The binder covers a helical face of a bacterial BolA family transcriptional regulator, together with the edge of a neighbouring strand. It is a nanobody (VHH) that meets this surface with its three CDR loops and part of its framework. All structures and binding effects described here are computed predictions rather than measurements.

Target sequence: MDGKYIKDKLENIIPKTTAKVTGDGTHFEATIVSVAFEGKSTLERHKMVYSALQEEMVEDIHALSLKTFSPEEFNKE

Starting binder sequence: QLQLQESGPGLVKPSETLSLTCTVSGGSINNPLYEWGWIRQPPGKGLEWIGDIDDREITAYNPSLENRVTISVDTSKNQFSLKLSSVTAADTAVYYCARISFDLEPLKITRVRGQGTLVTVSS

Predicted structure:
């Protein structure tokens, strides 16, 4: 499992989403920008991410660190 | 300390229902930061996600199994359960229960699983 697989999965499942994923095969960090995060709490956003990766979280992903943004939030970076 | 313990029959006949219970100790099952799941590993194969249930009892199931799977929770016993109907030899596997944690400090998703229990489907 590499970061590109996770990036592609997130971008295909969550509409209008851009993801950057790095990791060592078991511990990953994802920065995710999505319109779908507008008005959502951090917990709600993380549950959306988990729902897209349920099969991958079973064995290959031990921990997934997250930074989630709406497009507006990300443009202010 | 969190403990997850699978229990149930180790042998199930074809066409019958496989039924397992996971007993959770060291924390309440009714917590919005946690979801509870079932995973299995057939002999010589990788792990397969079966499904999850959250604190509101909303379920999500693997599409390949969803017509045969029911996951439920009993908050009074701090337990959640798996039922898999119409089993065949292909359902022989080690079954694990798991907790998915949505940590807010640091911001990450983590997973802890139990020790597993072998269920054999055989005549």
């Amino acid at each position: 499992m590499d970061g590109k697989y996770i990036k592609d999965k997130l971008e295909n499942i969550i509409p209008k989403t851009t993801a950057k994923v790095t990791g060592d095969g078991t511990h990953f960090e994802a920065t995710i920008v999505s319109v779908a995060f507008e008005g959502k709490s951090t917990l709600e956003r993380h549950k959306m991410v988990y729902s897209a990766l349920q099969e991958e979280m079973v064995e290959d992903i031990h921990a997934l660190s997250l930074k989630t943004f709406s497009p507006e939030e990300f443009n202010k970076e | 300390q969190l403990q997850l313990q699978e229990s149930g029959p180790g042998l199930v006949k074809p066409s019958e229902t496989l039924s397992l219970t996971c007993t959770v100790s060291g924390g309440s099952i009714n917590n919005p930061l946690y979801e509870w799941g079932w995973i299995r590993q057939p002999p010589g194969k990788g792990l397969e996600w079966i499904g999850d249930i959250d604190d509101r009892e909303i379920t999500a199931y693997n599409p390949s199994l969803e017509n045969r799977v029911t996951i439920s929770v009993d908050t009074s016993k701090n337990q959640f359960s798996l039922k898999l109907s119409s089993v065949t030899a292909a359902d022989t596997a080690v079954y694990y229960c798991a907790r998915i944690s949505f940590d807010l400090e640091p911001l990450k998703i983590t997973r802890v699983r139990g020790q597993g229990t072998l269920v054999t489907v055989s005549s």

Residues are numbered sequentially along each chain, without an antibody numbering scheme. In the starting model, binder F102 lies against target L43, H46, K47 and Y50, while binder L107 and I109 form backbone hydrogen bonds with target L66 and L64. Binder W49, in the framework, covers target Q54, E55 and V58. Each mutant is made from, and compared with, the working design, meaning the best design so far.

The first mutant changes L to K at position 107 and T to Q at position 110, both in CDR3. In silico, its affinity falls far below that of the starting design. Binder L107 rests on target H46, whereas T110 only grazes target H62 and A63. The mutant has no reliably modelled binding position, and the effects of its changes cannot be separated.

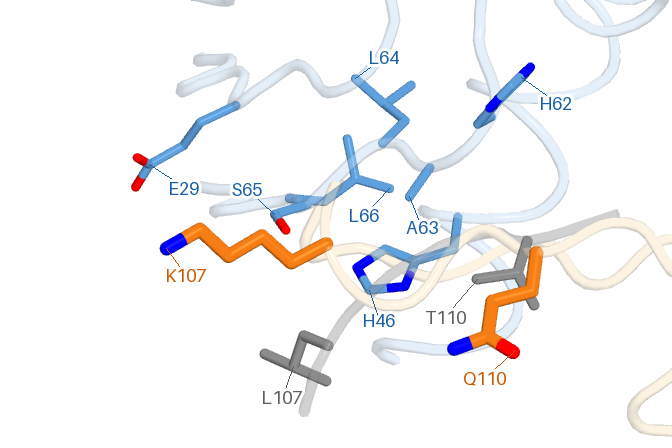
L to K at 107 and T to Q at 110 are overlaid on the earlier pose near target H46, H62, A63 and L66, with old side chains gray, new ones orange and target residues blue. These views use one predicted model apiece and draw its polar contacts as dashes; the text goes by what most predictions agree on, which may be fewer bonds.

Changing E to I at position 35, in CDR1, should make binding tighter. The glutamate forms a salt bridge with target K47; the isoleucine instead lies against target Y50. Binder D55 also loses its salt bridge to K47, and hydrogen bonds to target Q54 and E59 disappear, while binder R111 gains hydrogen bonds to target H62 and binder L107 reaches target T42. Nonpolar packing on the tyrosine may be worth more here than the charge pairs. This mutant becomes the working design.

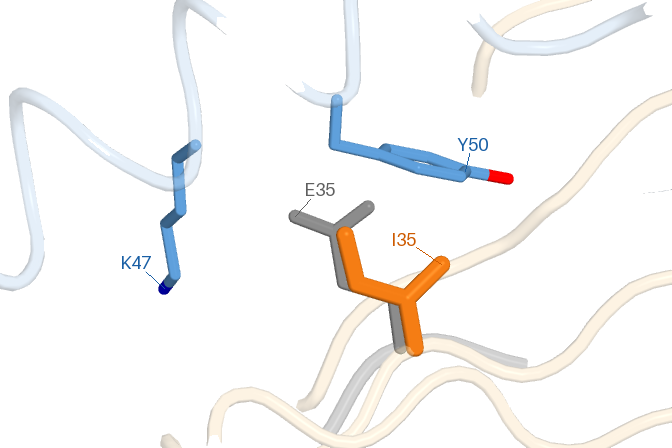
E to I at 35 is shown with target K47 and Y50.

With D to Q at position 52 and I to W at position 109, the binder's predicted hold is much weaker. Binder D52, in CDR2, hydrogen bonds to target Y50, and I109 sits among target V49, Y50, M57 and L66. Both replacements are larger and could crowd these sites, but the model cannot place the mutant with confidence.

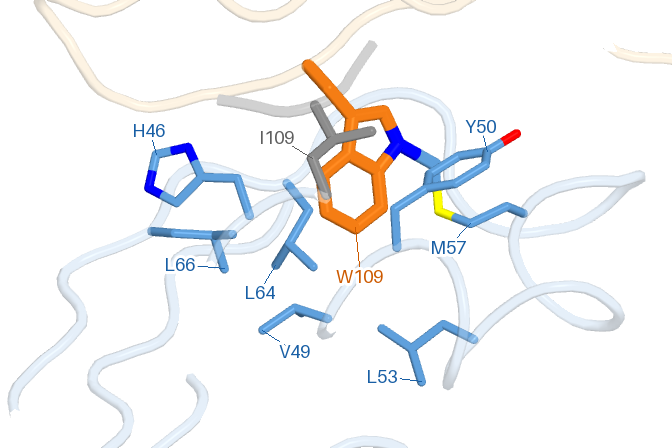
I to W at 109 is shown with target V49, Y50, M57 and L66.

Against the working design, F to D at position 102 with L to F at position 107 is predicted to give a far poorer binder. One change puts a charge where a ring covers target L43, H46, K47 and Y50; the other adds bulk beside target T42 and H46. Either could be responsible, and no dependable complex emerges.

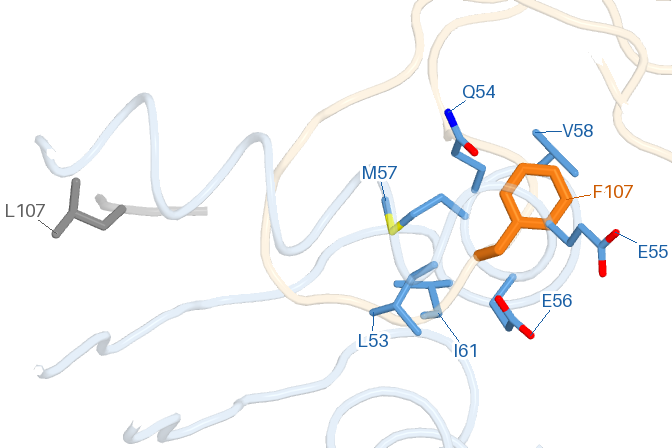
L to F at 107 is overlaid on the earlier pose, with target Q54, M57 and V58 among the residues drawn.

For K to E at position 108, computed affinity is on par with the working design. Both side chains touch target S65, and the glutamate adds a hydrogen bond to it, while binder L107 loses contact with target T42. The sign of the charge seems to matter little here. K108 is retained.

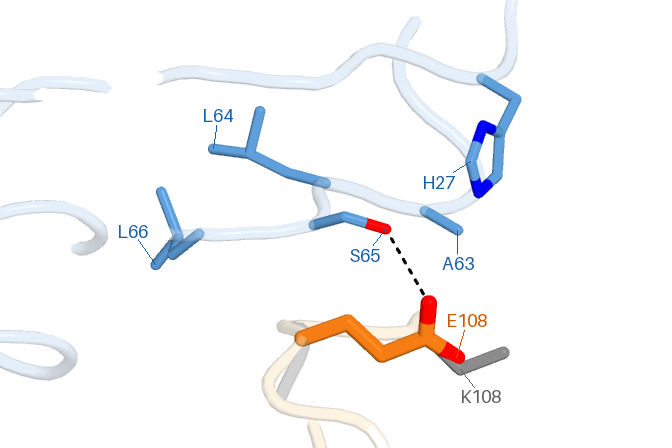
K to E at 108 is shown with target H27 and A63 to L66.

Changing I to W at position 109 alone should make binding much weaker. The mutant has no trustworthy pose, so tryptophan is enough to produce the kind of loss seen when position 52 changes with it. The nonpolar site formed by target V49, Y50, M57 and L66 probably lacks room for an indole, which could also disturb the backbone bond to target L64.

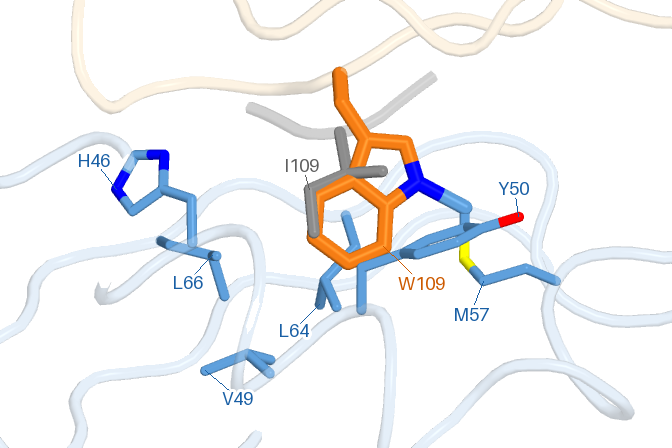
I to W at 109 is shown with target V49, Y50, M57, L64 and L66.

In the mutant with I to M at position 35 and D to A at position 52, the modelled hold on the target is far weaker. Methionine still meets target Y50, but alanine gives up the aspartate's packing and hydrogen bond to that residue. Binder R111 also loses its hydrogen bonds to target H62. Removal of D52 is a plausible cause, although the paired changes leave this unproven.

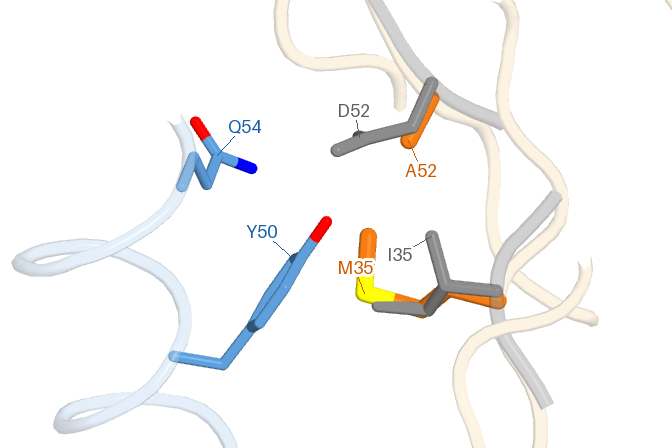
I to M at 35 and D to A at 52 are shown with target Y50 and Q54.

Combining I to V at position 35 with F to Y at position 102 is predicted to leave binding about the same. Valine keeps the contact with target Y50, and tyrosine covers the same residues as phenylalanine, though the backbone hydrogen bond from binder P32 to target K47 is lost. Conserving a branched side chain and an aromatic ring appears sufficient. Neither change is carried forward.

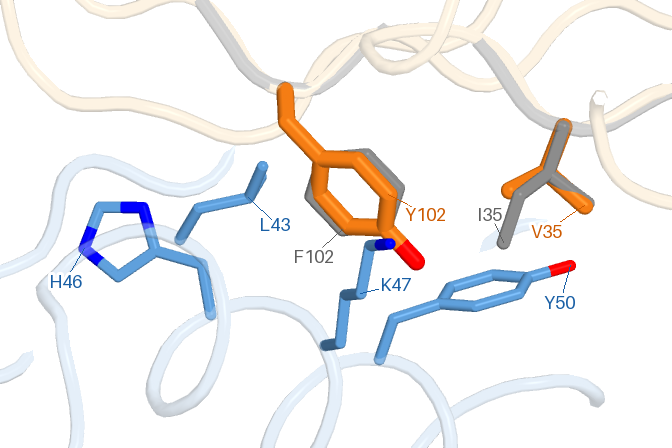
I to V at 35 and F to Y at 102 are shown with target L43, H46, K47 and Y50.

With F to S at position 102, affinity declines sharply in silico. Serine touches only target H46, giving up the ring's contacts with L43, K47 and Y50, and binder P32 and L107 lose contacts with target K47 and T42, respectively. This stretch of helix seems to need a broad side chain lying across it.

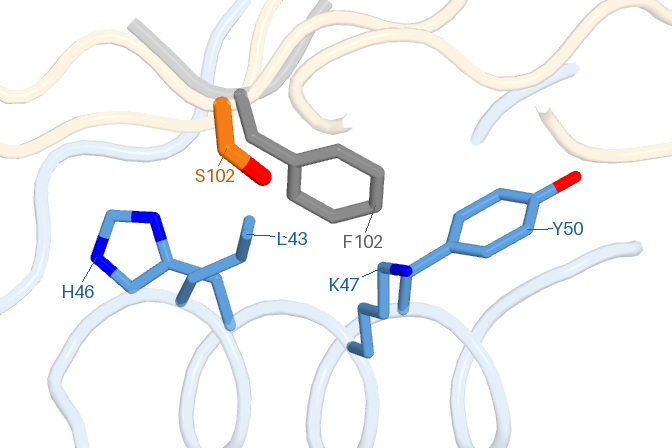
F to S at 102 is shown with target L43, H46, K47 and Y50.

Introducing I to Y at position 109 and R to N at position 111 should weaken binding greatly. Binder R111 lies along target M57 and V58 and hydrogen bonds to V58 and H62; the mutant's placement is too uncertain to assign new contacts. Tyrosine may crowd the site at 109, as proposed for tryptophan, but its share of the loss is unknown.

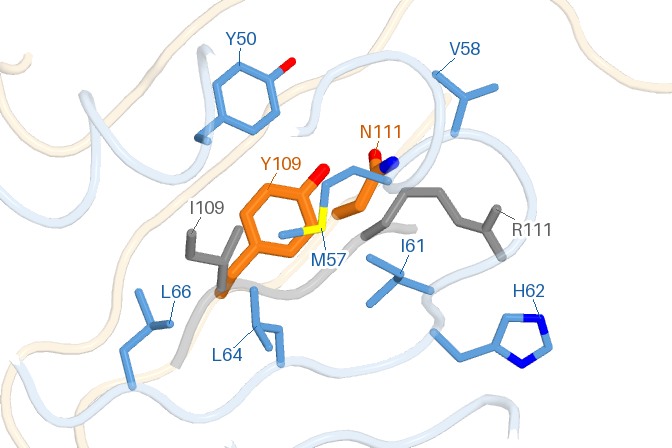
I to Y at 109 and R to N at 111 are shown with target Y50, M57, V58, H62 and L66.

With K to F at position 108 and R to S at position 111, the binder's hold is expected to be much weaker. A ring replaces the lysine beside target S65, and a short polar group replaces the arginine along target M57, V58 and H62. No convincing complex is obtained, so the contacts do not reveal which change matters.

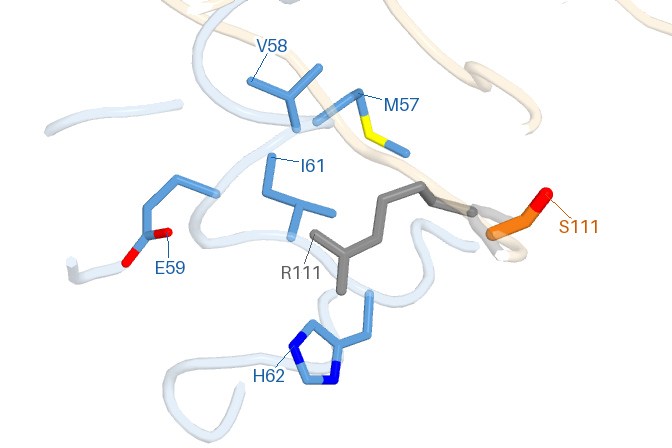
R to S at 111 is overlaid on the earlier pose near target M57, V58 and H62.

Against the working design, A to S at position 60 with L to M at position 104 is predicted to make a better binder. In CDR2, A60 scarcely reaches target Q54, whereas serine hydrogen bonds to it, and binder D52 regains its own bond to Q54. In CDR3, L104 has no consistent contact, whereas the flexible methionine settles on target T42 and L43. Either gain could contribute, and both changes are carried forward.

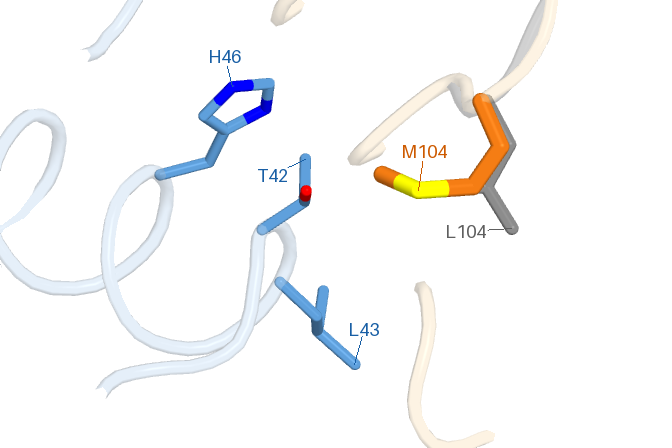
L to M at 104 is shown with target T42, L43 and H46.

For P to E at position 106 with R to A at position 111, computed affinity improves over the working design. Neither residue at 106 contacts the target steadily. Alanine gives up the arginine's hydrogen bonds and only brushes target M57 and H62. Elsewhere, binder M104 gains contact with target H46 and binder L107 loses target T42. These contacts do not readily explain the improvement. Both changes join the working design.

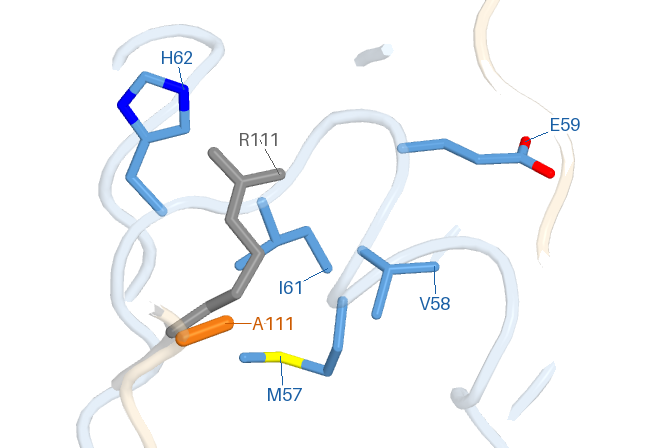
R to A at 111 is shown with target M57, V58 and H62.

Changing I to F at position 35 should make binding far weaker. Isoleucine fits against target Y50, but the phenylalanine mutant cannot be positioned reliably. The rigid ring is probably too large for the space beside the tyrosine.

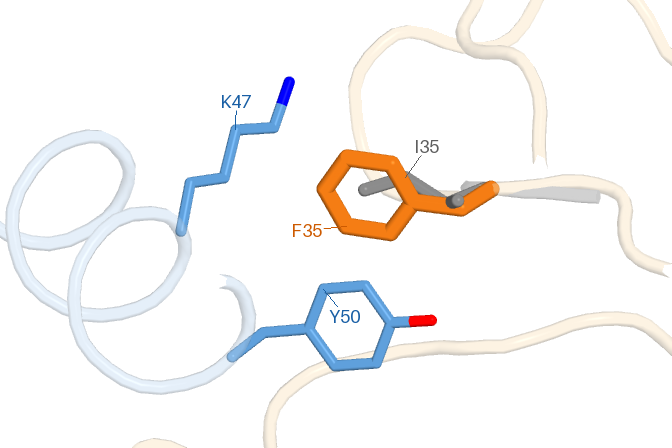
I to F at 35 is overlaid on the earlier pose near target K47 and Y50.

In the mutant with I to N at position 35, the predicted hold is much weaker, again without a dependable pose. Asparagine is close to isoleucine in size, which points to polarity as the problem. It presumably offers neither nonpolar packing on target Y50 nor the original glutamate's salt bridge to target K47.

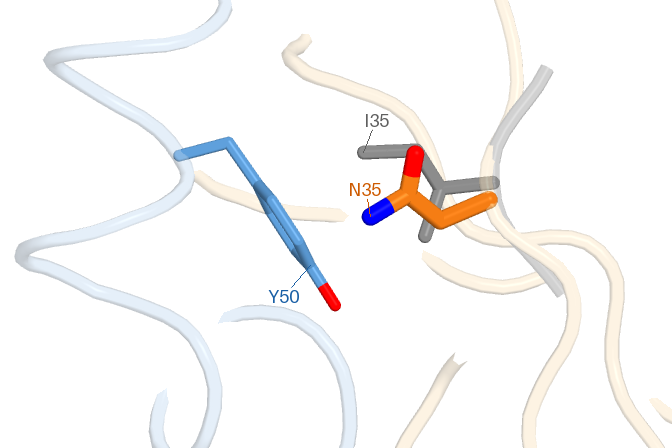
I to N at 35 is overlaid on the earlier pose near target Y50.

Against the working design, L to V at position 107 is predicted to give a poorer binder. The backbone bond to target L66 persists, but the shorter side chain no longer reaches target H46. New contacts from binder I109 to H46 and from binder A111 to the backbone of target H62 apparently do not compensate.

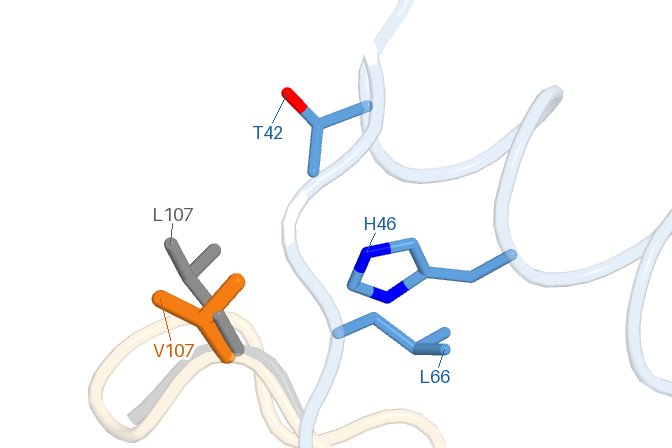
L to V at 107 is shown with target T42, H46 and L66.

With M to F at position 104, affinity drops steeply in silico. Phenylalanine keeps the contacts with target T42 and L43 but loses H46, while binder I109 and A111 gain contacts nearby. The ring may fit this site poorly, although the contacts alone do not account for so large a decline.

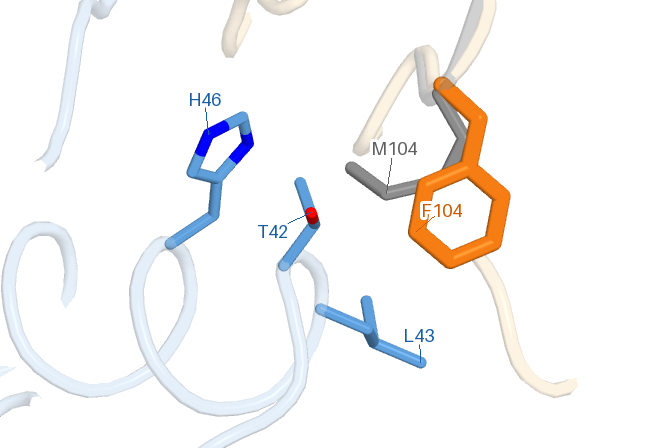
M to F at 104 is shown with target T42, L43 and H46.

Changing M to L at position 104 should make little difference to binding. Leucine now touches target T42 and L43 and also misses H46, so ring bulk or shape is the likelier explanation for the phenylalanine result. This reversion also suggests that S60 supplies much of the earlier paired gain, though the surrounding sequence has since changed. M104 is retained.

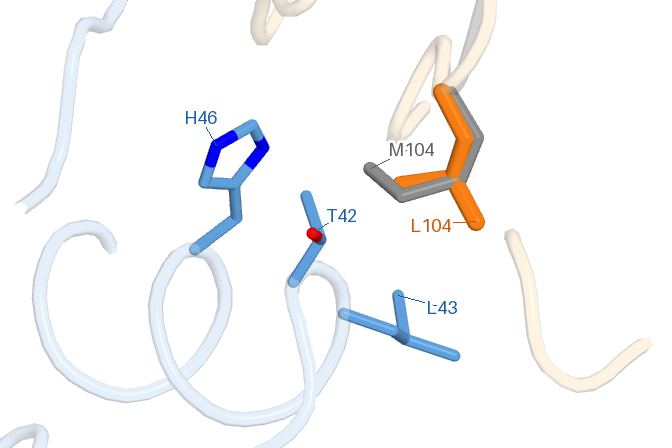
M to L at 104 is shown with target T42, L43 and H46.

The best design overall carries E to I at position 35, A to S at position 60, L to M at position 104, P to E at position 106 and R to A at position 111. It is predicted to bind far better than the starting design, and its interface is modelled with confidence.

Final binder sequence: QLQLQESGPGLVKPSETLSLTCTVSGGSINNPLYIWGWIRQPPGKGLEWIGDIDDREITSYNPSLENRVTISVDTSKNQFSLKLSSVTAADTAVYYCARISFDMEELKITAVRGQGTLVTVSS

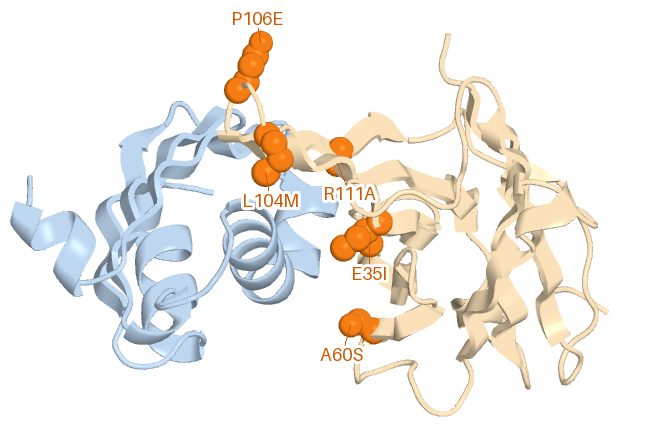
The whole final complex is shown with the target pale blue, the binder pale orange and the side chains that differ from the start as orange spheres.

The predictions favor a binder that surrounds target Y50 with closely fitting, mostly nonpolar side chains while CDR3 pairs its backbone with target L64 and L66. On the binder, this means a compact branched residue at 35, an aromatic ring at 102, leucine at 107 to reach target H46, and isoleucine at 109 among target Y50, M57 and L66. Binder D52 and S60 supply hydrogen bonds around target Y50 and Q54, and methionine or leucine suits position 104 beside target T42 and L43. Framework contacts around target V58 persist but are untested. Binder position 108 accepts either charge, and the arginine at 111 is dispensable, at least when alanine is paired with E106. The predictions argue against phenylalanine at 35 or 104, asparagine at 35, a large ring at 109, a small polar residue at 102 and a shorter side chain at 107.